Designing an antibody against a DUF5678 protein

The target is a DUF5678 domain-containing protein from cyanobacteria (Cyanophyceae), possibly just one domain of it. The site spans a largely hydrophobic helix face near the N-terminus, a central helix, the loop and strand that follow, and the C-terminal tail.

Target sequence: MSMSEISVEELAGILEKDNQWLADHYDDLIQKYPGKTVAIENGEVVAVGNDYGDVYRPFLKEKRLVMPLVVEVPHPDDRHDGVLLSFR

Starting antibody Fv: VH: EVQLVESGGGLVQPGGSLRLSCAASGFQFSYFDMHWVRQAPGKGLEWVASIELVLGRTSYADSVKGRFTISADTSKNTAYLQMNSLRAEDTAVYYCAREHPYGRGILPDDDDYDGIYWGQGTLVTVSS VL: DIQMTQSPSSLSASVGDRVTITCRASQSIFSKLAWYQQKPGKAPKLLIYSASFLQSGVPSRFSGSRSGTDFTLTISSLQPEDFATYYCQQYRVYPYTFGQGTKVEIK

This is the structural model for those sequences.
Amino acid sequence: MSMSEISVEELAGILEKDNQWLADHYDDLIQKYPGKTVAIENGEVVAVGNDYGDVYRPFLKEKRLVMPLVVEVPHPDDRHDGVLLSFR
Amino acid sequence: EVQLVESGGGLVQPGGSLRLSCAASGFQFSYFDMHWVRQAPGKGLEWVASIELVLGRTSYADSVKGRFTISADTSKNTAYLQMNSLRAEDTAVYYCAREHPYGRGILPDDDDYDGIYWGQGTLVTVSS
Amino acid sequence: DIQMTQSPSSLSASVGDRVTITCRASQSIFSKLAWYQQKPGKAPKLLIYSASFLQSGVPSRFSGSRSGTDFTLTISSLQPEDFATYYCQQYRVYPYTFGQGTKVEIK
């Protein structure tokens, strides 16, 4: 795959923006999508599923330049166990 | 073909220093996360350090913090592990590994790239 | 830190047997778990990522599953080339941690 169409600096900006959006909306995701996996792009949930791979694999097949942020959302009873650290 | 080639291992006395290198080829180095993982003779695997080249973040195992420094030179497609104040318990085969940032990064050009690739390892022996 | 408890430490099995190796995380890691195979003198080889997804080029007799914090690697019909040590690894949070390994011996 060629990454020449986006610079490392541009990619870093996208990732930082997505990380900030997730931090700001995490509680909302837990309320709306408990126990689901979601894909997030440009501040919108663009896919929802029960399994990480079922959400993620279609995007891999599209051979996209930049992947959406795919997040496994905890049930409310499981929140606060260090979930934000899993997004490295 | 993705290749990771470690070098720089050898015999060193306690308190000494070594710098390990991981020469990368076959992929766009600057877009990946790089890790060092070690394995003491006859023992299991231990993560040592990581560098995320897109975000510029580094992380270290507690056992090596303050003594080891991970770095990279993107112009040479090479990651490094500077190891100072070496101890006998640092004796191990040191592997470098590439992690594809699935959900966060840019996909490789072919599908056999979708995972973690490891180099062959380089042996570090710390002994008096 | 997340402790990964792997069992058994070793096992002996015959060619054709179904082999199951388990790994338990001390706290939630979601599906951020990998399984590796390591043969003597070689670097580890990725078998399974995201708990249940087969890495490209890995034979289909290998599979992974998850129930909560319990993870399972299954070899449906053991082959002579499957003699190796198997490790699980969580990659949800730093420090990444590995199970202690399971040595599989072929009778």

Numbering is sequential along each chain, not by an antibody scheme. Binder residues are marked heavy or light, and all others belong to the target. Every structure and every effect of an edit comes from computational prediction, not measurement. Each design is made from the best so far, called the parent.

What's the verdict on heavy D110V, in CDR-H3? Neutral: predicted binding is about the same. The aspartate has no steady partner, while valine rests against target K63. Elsewhere, heavy V54 loses V8, and heavy R57 approaches the like charge of R88, which may offset the gain. The parent stays.

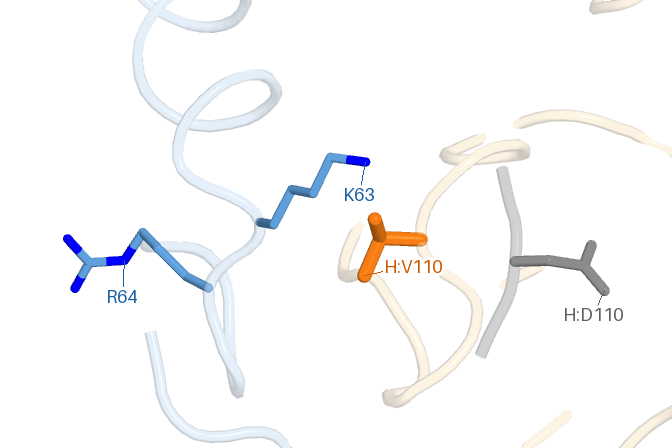
Heavy D110V near target K63 and R64, with the old side chain gray, the new one orange and target residues blue. Only one of the repeated predictions is pictured each time, with dashes for its possible hydrogen bonds; the description keeps to bonds found in a majority of the models.

Which way does affinity move with heavy Y102F, also in CDR-H3? It is predicted to stay put. Tyrosine only grazes Y56, and phenylalanine, lacking the hydroxyl, only grazes Y52 and R88. Neither ring seems to contribute much, and the edit is dropped.

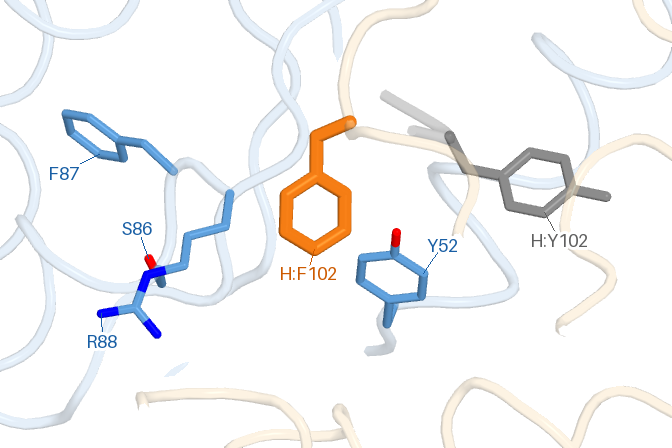
Heavy Y102F with target Y52, F87 and R88.

Would heavy Y31W, in CDR-H1, hurt binding? Yes, it's predicted to. Tyrosine hydrogen-bonds to the backbone of I6 and lies against S7, V8 and L11. Tryptophan touches I6 and L11 but loses the bond, suggesting that extra bulk cannot replace a well-placed hydroxyl. Tyrosine stays.

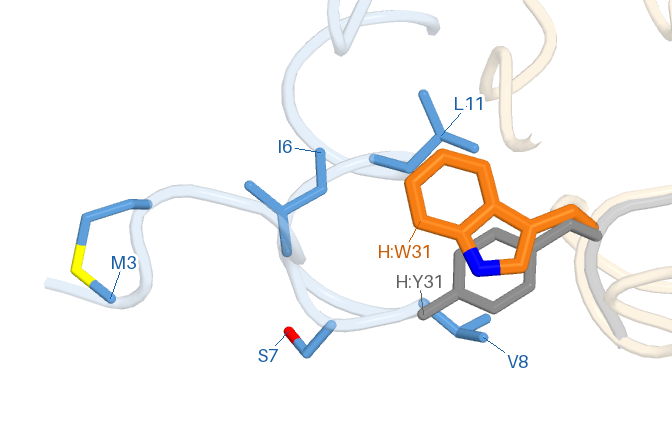
Heavy Y31W with target I6, S7, V8 and L11.

Before light S50K goes on an order sheet, does it harm binding? Yes, modelled binding suffers. The small CDR-L2 serine sits against Y52 on the central helix. Lysine yields no reliable pose, so crowding by its long, charged side chain is only a guess. The parent stands.

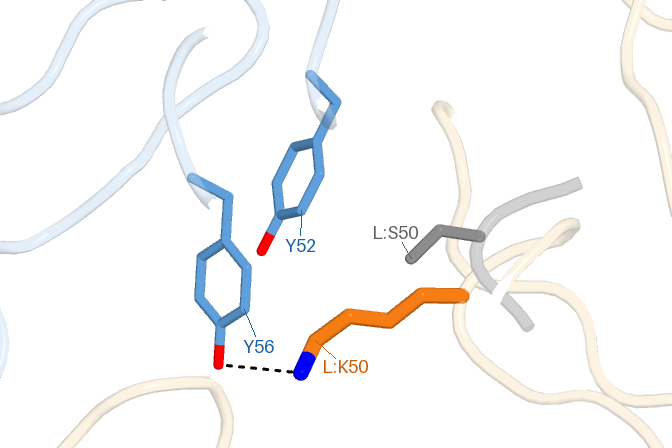
Light S50K with target Y52 and Y56.

What happens to binding with light F30W, in CDR-L1? It is predicted to go up. Phenylalanine meets E72, P74 and V83, whereas tryptophan spans Y52, V71, E72 and F87. The larger ring plausibly helps by bridging helix, strand and tail, even though light S31 loses its hydrogen bonding to E72. This design becomes the parent.

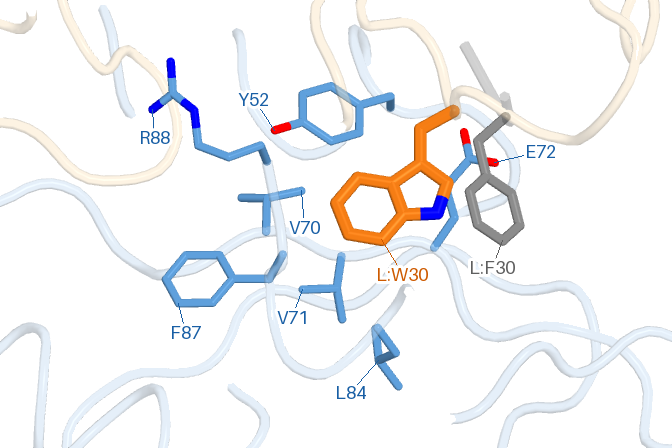
Light F30W with target Y52, V71, E72 and F87.

How does heavy G105N, in CDR-H3, fare? Computed binding is essentially unchanged. Glycine skims V66, while asparagine settles against M67. Heavy Q28 and heavy Y31 pick up M3, but the latter loses L11. The exchange brings no evident benefit and is not kept.

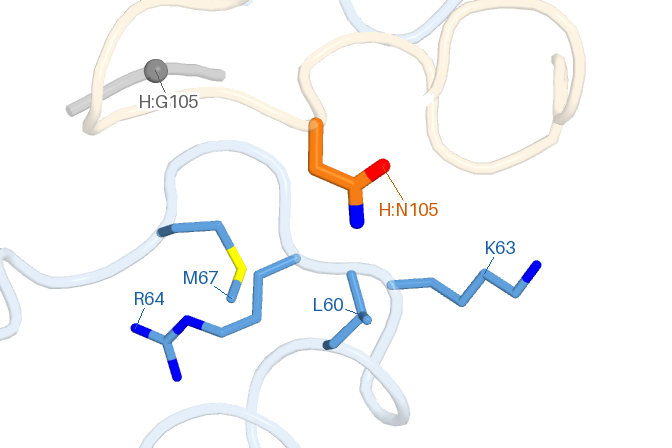
Heavy G105N with target K63, R64 and M67.

Where does affinity go with light F53Y, in CDR-L2? Downward, by prediction. Phenylalanine lies along G53, R57 and L60 of the central helix. Tyrosine trades that packing for a hydrogen bond to R57, apparently a poor bargain, and heavy I106 loses L65. Phenylalanine remains.

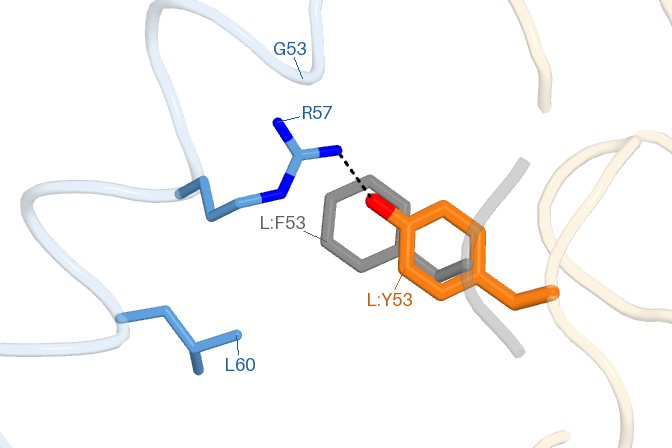
Light F53Y with target G53, R57 and L60.

Would light W30V weaken the binder's hold? Yes, it's predicted to hurt badly. Valine still touches Y52 and E72 but gives up V71 and F87, probably because it is too short to span them. Heavy-chain contacts with E16 and L65 also go, although heavy Y113 gains L60. Tryptophan stays.

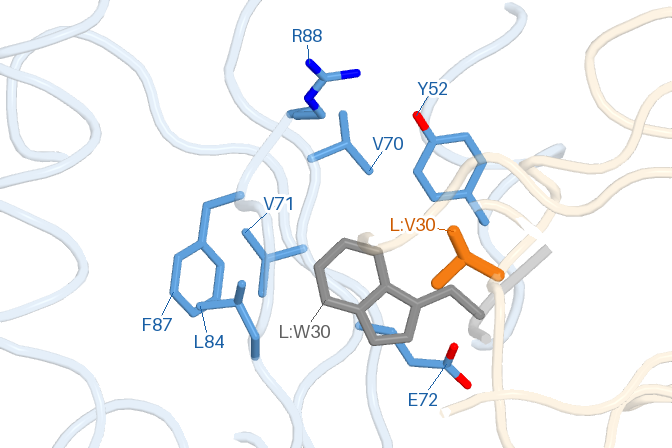
Light W30V with target Y52, V71, E72 and F87.

Suppose you order heavy Q28K, heavy H100I, heavy Y102F and light W30L together: does binding suffer? Yes, it is expected to. In CDR-H1, heavy K28 gains a salt bridge to E5. Heavy F102 leans more fully on Y56, and heavy position 100 has no steady contact either way. Light L30 meets E72 and P74 but abandons Y52, V71 and F87. Losing tryptophan is a reasonable suspect, though these effects cannot be separated. None of the edits is kept.

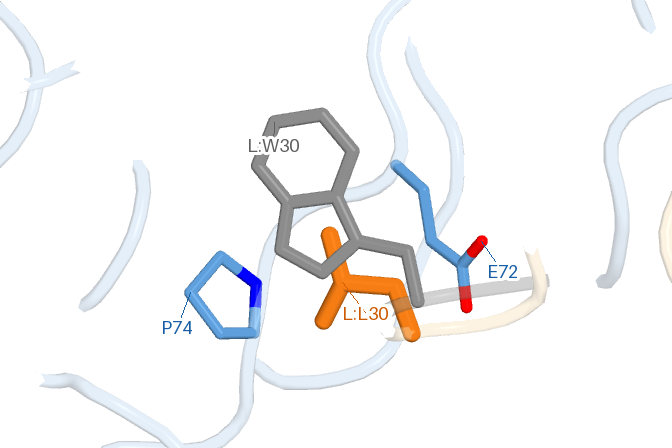
Light W30L with target E72 and P74.

What becomes of binding with heavy E99Y, heavy R104V, heavy I106F and light S31V combined? In the model it falls sharply. Tyrosine at heavy 99 forfeits the glutamate's salt bridge to R88 and finds no steady replacement. Further along CDR-H3, heavy V104 touches L11 where arginine touches L15, and heavy F106 leaves I6 and L65 for K63 and a backbone hydrogen bond with R64. Light V31 sits against Y52, as serine does. Light Y96 also loses a hydrogen bond to R88, so stripping that arginine of partners may matter, but no single edit can be blamed. The parent is unchanged.

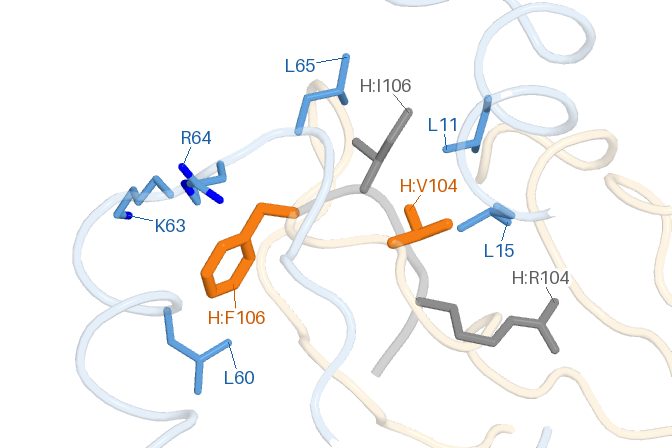
Heavy R104V and heavy I106F with target L11, L15, K63, R64 and L65.

What's the verdict on heavy Y102Q? Favourable: predicted binding improves. Tyrosine only brushes Y56 and M67, but glutamine hydrogen-bonds to N19 and rests against R88. Nearby, heavy P101 gains L15, heavy R104 gains L69 and heavy Y113 gains L60, while contacts with V8 and L65 are lost. Since phenylalanine makes little difference here, the flexible amide probably helps by reaching a polar partner the rings miss. This is the new parent.

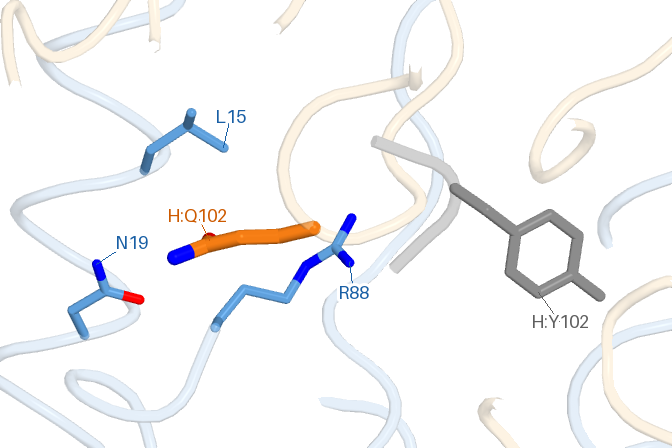
Heavy Y102Q with target L15, N19 and R88.

In which direction does affinity move with heavy L53A, heavy L55Y, heavy Q102Y and heavy D114I? Steeply downward, by prediction. In the parent's CDR-H2, heavy L53 grazes V8 and heavy L55 lies against L15 and E16. In CDR-H3, heavy Q102 bonds to N19 and heavy D114 skims Y52 and Y56. The edited binder cannot be placed reliably, so there are no new contacts to explain the drop. Undoing the helpful glutamine probably accounts for part of it. All four edits are discarded.

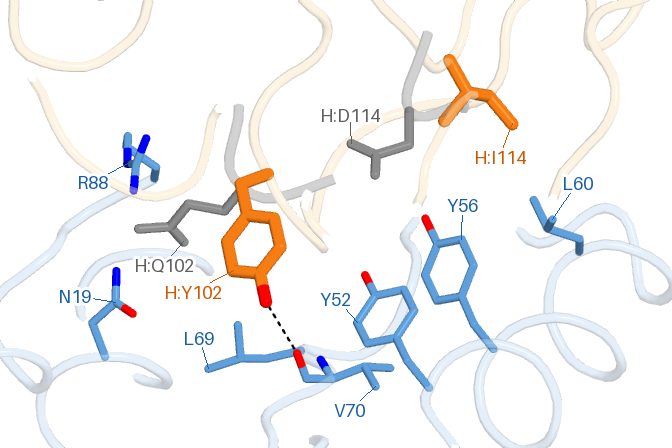
Heavy Q102Y and heavy D114I with target N19, Y52, Y56 and R88.

Would light Y94F, in CDR-L3, hurt how the binder sticks? No, the model shows no real effect. Both rings rest against R88, which suggests that the hydroxyl is dispensable here. Elsewhere, heavy Q102 gains F87 and heavy L107 loses R64. The parent keeps its tyrosine.

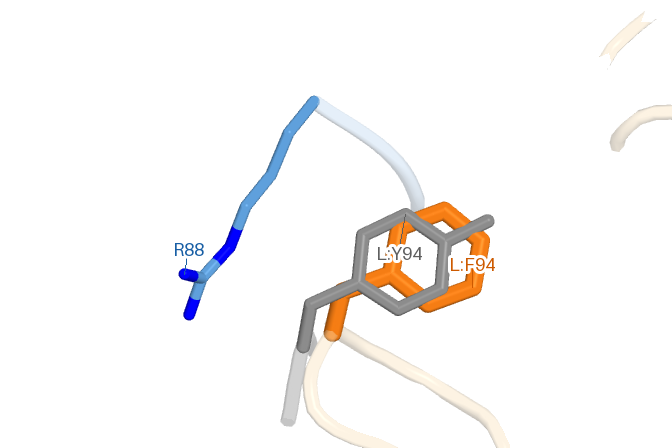
Light Y94F with target R88.

Before heavy G105P, heavy D114L, light Y91K and light Y96W are ordered as one design, do they hurt binding? No, they are predicted to help. Glycine only brushes L65, V66 and M67, whereas proline nestles against M67 and forms a hydrogen bond with it, backbone to backbone. Proline restricts backbone motion and may hold CDR-H3 in a shape that suits this target loop. Heavy L114 just reaches L60, and the two CDR-L3 edits give up faint contacts with R88. Around them, heavy V54 regains V8, heavy I106 gains V66 and heavy L107 gains M3, while heavy G103 loses its bond to Y56 and heavy R104 loses packing against V66 and M67. No edit is tested alone, so the credit belongs to the set, and all four pass into the new parent.

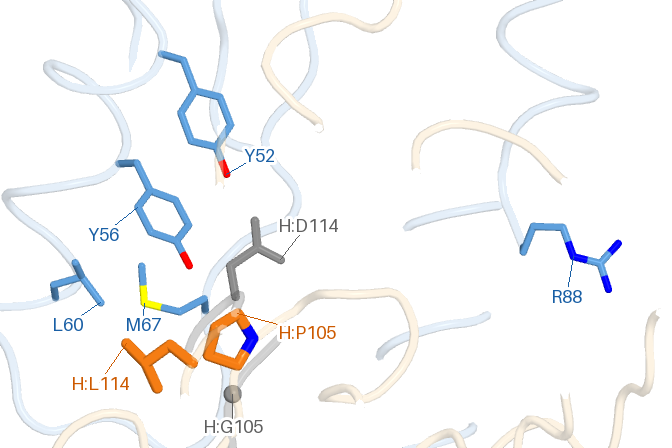
Heavy G105P and heavy D114L with target Y52, Y56, L60 and M67.

What happens to binding with heavy Q28N, heavy Q102P, heavy P105V and light W30L? It is expected to drop a long way. Heavy N28 loses M3. Heavy P102 meets F87 and R88 but has no side-chain amide to bond with N19. Heavy V105 only skims the target loop, without the backbone bond to M67, and light L30 again trades V71 and F87 for P74. The binder shifts, gaining light-chain contacts with D78 while heavy I106, L107 and P108 lose contacts along the loop. Several apparent anchors go at once, so their shares are unknown. The parent stands.

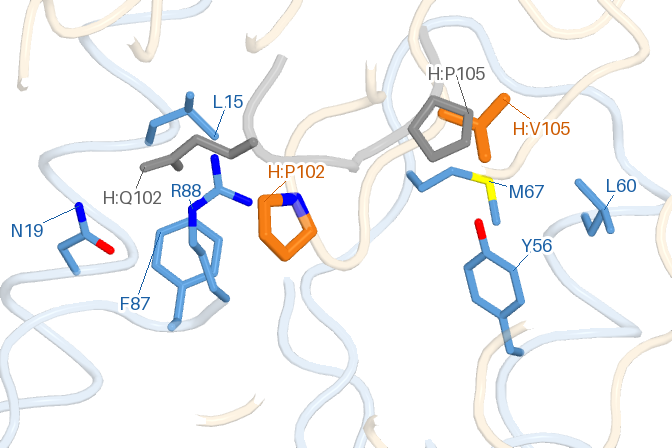
Heavy P105V and heavy Q102P with target N19, M67, F87 and R88.

How does heavy I106F fare on its own? Unfavourably, with weaker computed binding. Isoleucine sits among M3, L11 and V66. Phenylalanine keeps L11 but exchanges the other two for I6 and L65, and heavy P105 gains Y56. Both sets of partners are hydrophobic, so the contacts do not readily explain the loss; the branched side chain may simply fit better than a flat ring. Isoleucine stays.

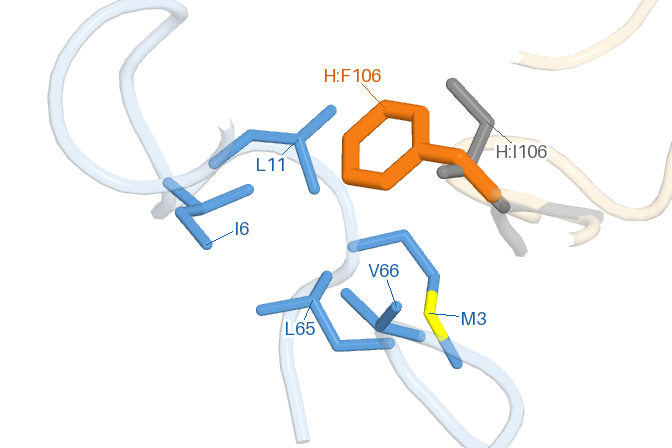
Heavy I106F with target M3, I6, L11, L65 and V66.

Which way does affinity go with heavy R104K? Far downward, according to the model. Lysine preserves the packing against L15 and L69 and the salt bridge to D18, but lacks arginine's hydrogen bond to the backbone of M67. Heavy P105 loses its own bond to M67, heavy I106 loses V66 and heavy L107 loses M3. Arginine's broad guanidinium group can engage several partners at once, and it probably braces this whole stretch in a way that charge alone cannot. The edit is rejected.

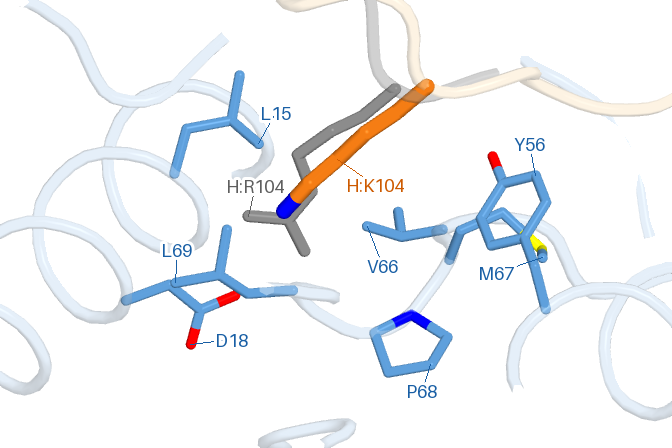
Heavy R104K with target L15, D18, M67 and L69.

Would light S31L, in CDR-L1, hurt binding? Yes, it's predicted to. Serine rests against Y52, while leucine lies against E72 and bonds to it through its backbone. The binder shifts, and the heavy chain gains contacts with L15 and F87, but heavy P105 parts from M67 and heavy L107 from M3. The bulkier side chain may nudge the antibody enough to loosen CDR-H3, so a local gain can carry a distant cost. Serine is retained.

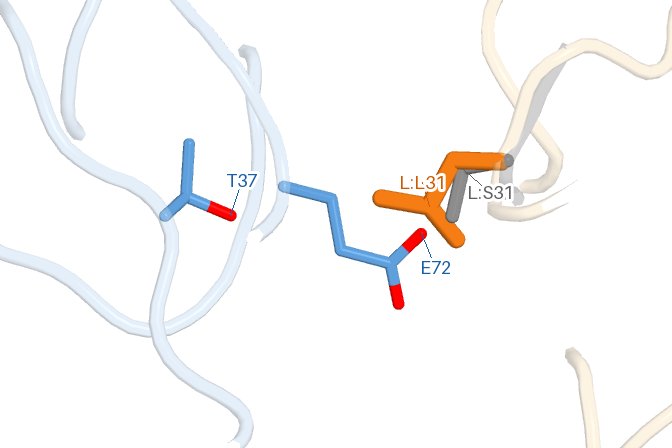
Light S31L with target T37 and E72.

The best design overall carries light F30W, heavy Y102Q, and the set of heavy G105P, heavy D114L, light Y91K and light Y96W. It is predicted to bind far better than the starting antibody, and its interface is modelled with confidence.

Final antibody Fv: VH: EVQLVESGGGLVQPGGSLRLSCAASGFQFSYFDMHWVRQAPGKGLEWVASIELVLGRTSYADSVKGRFTISADTSKNTAYLQMNSLRAEDTAVYYCAREHPQGRPILPDDDDYLGIYWGQGTLVTVSS VL: DIQMTQSPSSLSASVGDRVTITCRASQSIWSKLAWYQQKPGKAPKLLIYSASFLQSGVPSRFSGSRSGTDFTLTISSLQPEDFATYYCQQKRVYPWTFGQGTKVEIK

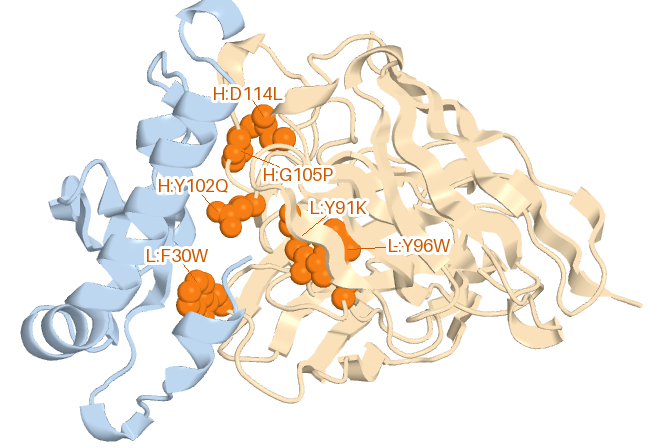
The whole final complex, with the target pale blue, the binder pale orange and the side chains that differ from the start as orange spheres.

So what does this target want from a binder? Along its N-terminal helix, the predictions favor hydrophobic cover with polar anchors at the edges. Heavy Y31, V54 and L55 cover V8, L11, A12 and L15, with the tyrosine also bonding to the backbone of I6, while glutamine at heavy 102 reaches N19. Arginine at heavy 104 links D18 on that helix to the backbone of M67. Beside it, the favored CDR-H3 follows the target loop, with backbone hydrogen bonds from heavy P105 and L107 and a branched isoleucine at heavy 106.

On the light chain, the predictions favor a large aromatic at position 30, with tryptophan the best tried, against V71, E72 and F87. They also favor phenylalanine at light 53 along the central helix and small serines at light 31 and 50. Salt bridges from heavy E52 to R88 and from light R66 to E72 complete the modelled interface.

The predictions argue against shrinking light 30, putting leucine at light 31 or lysine at light 50, adding a hydroxyl at light 53, enlarging heavy 31 or 106, and treating lysine as a stand-in for arginine at heavy 104.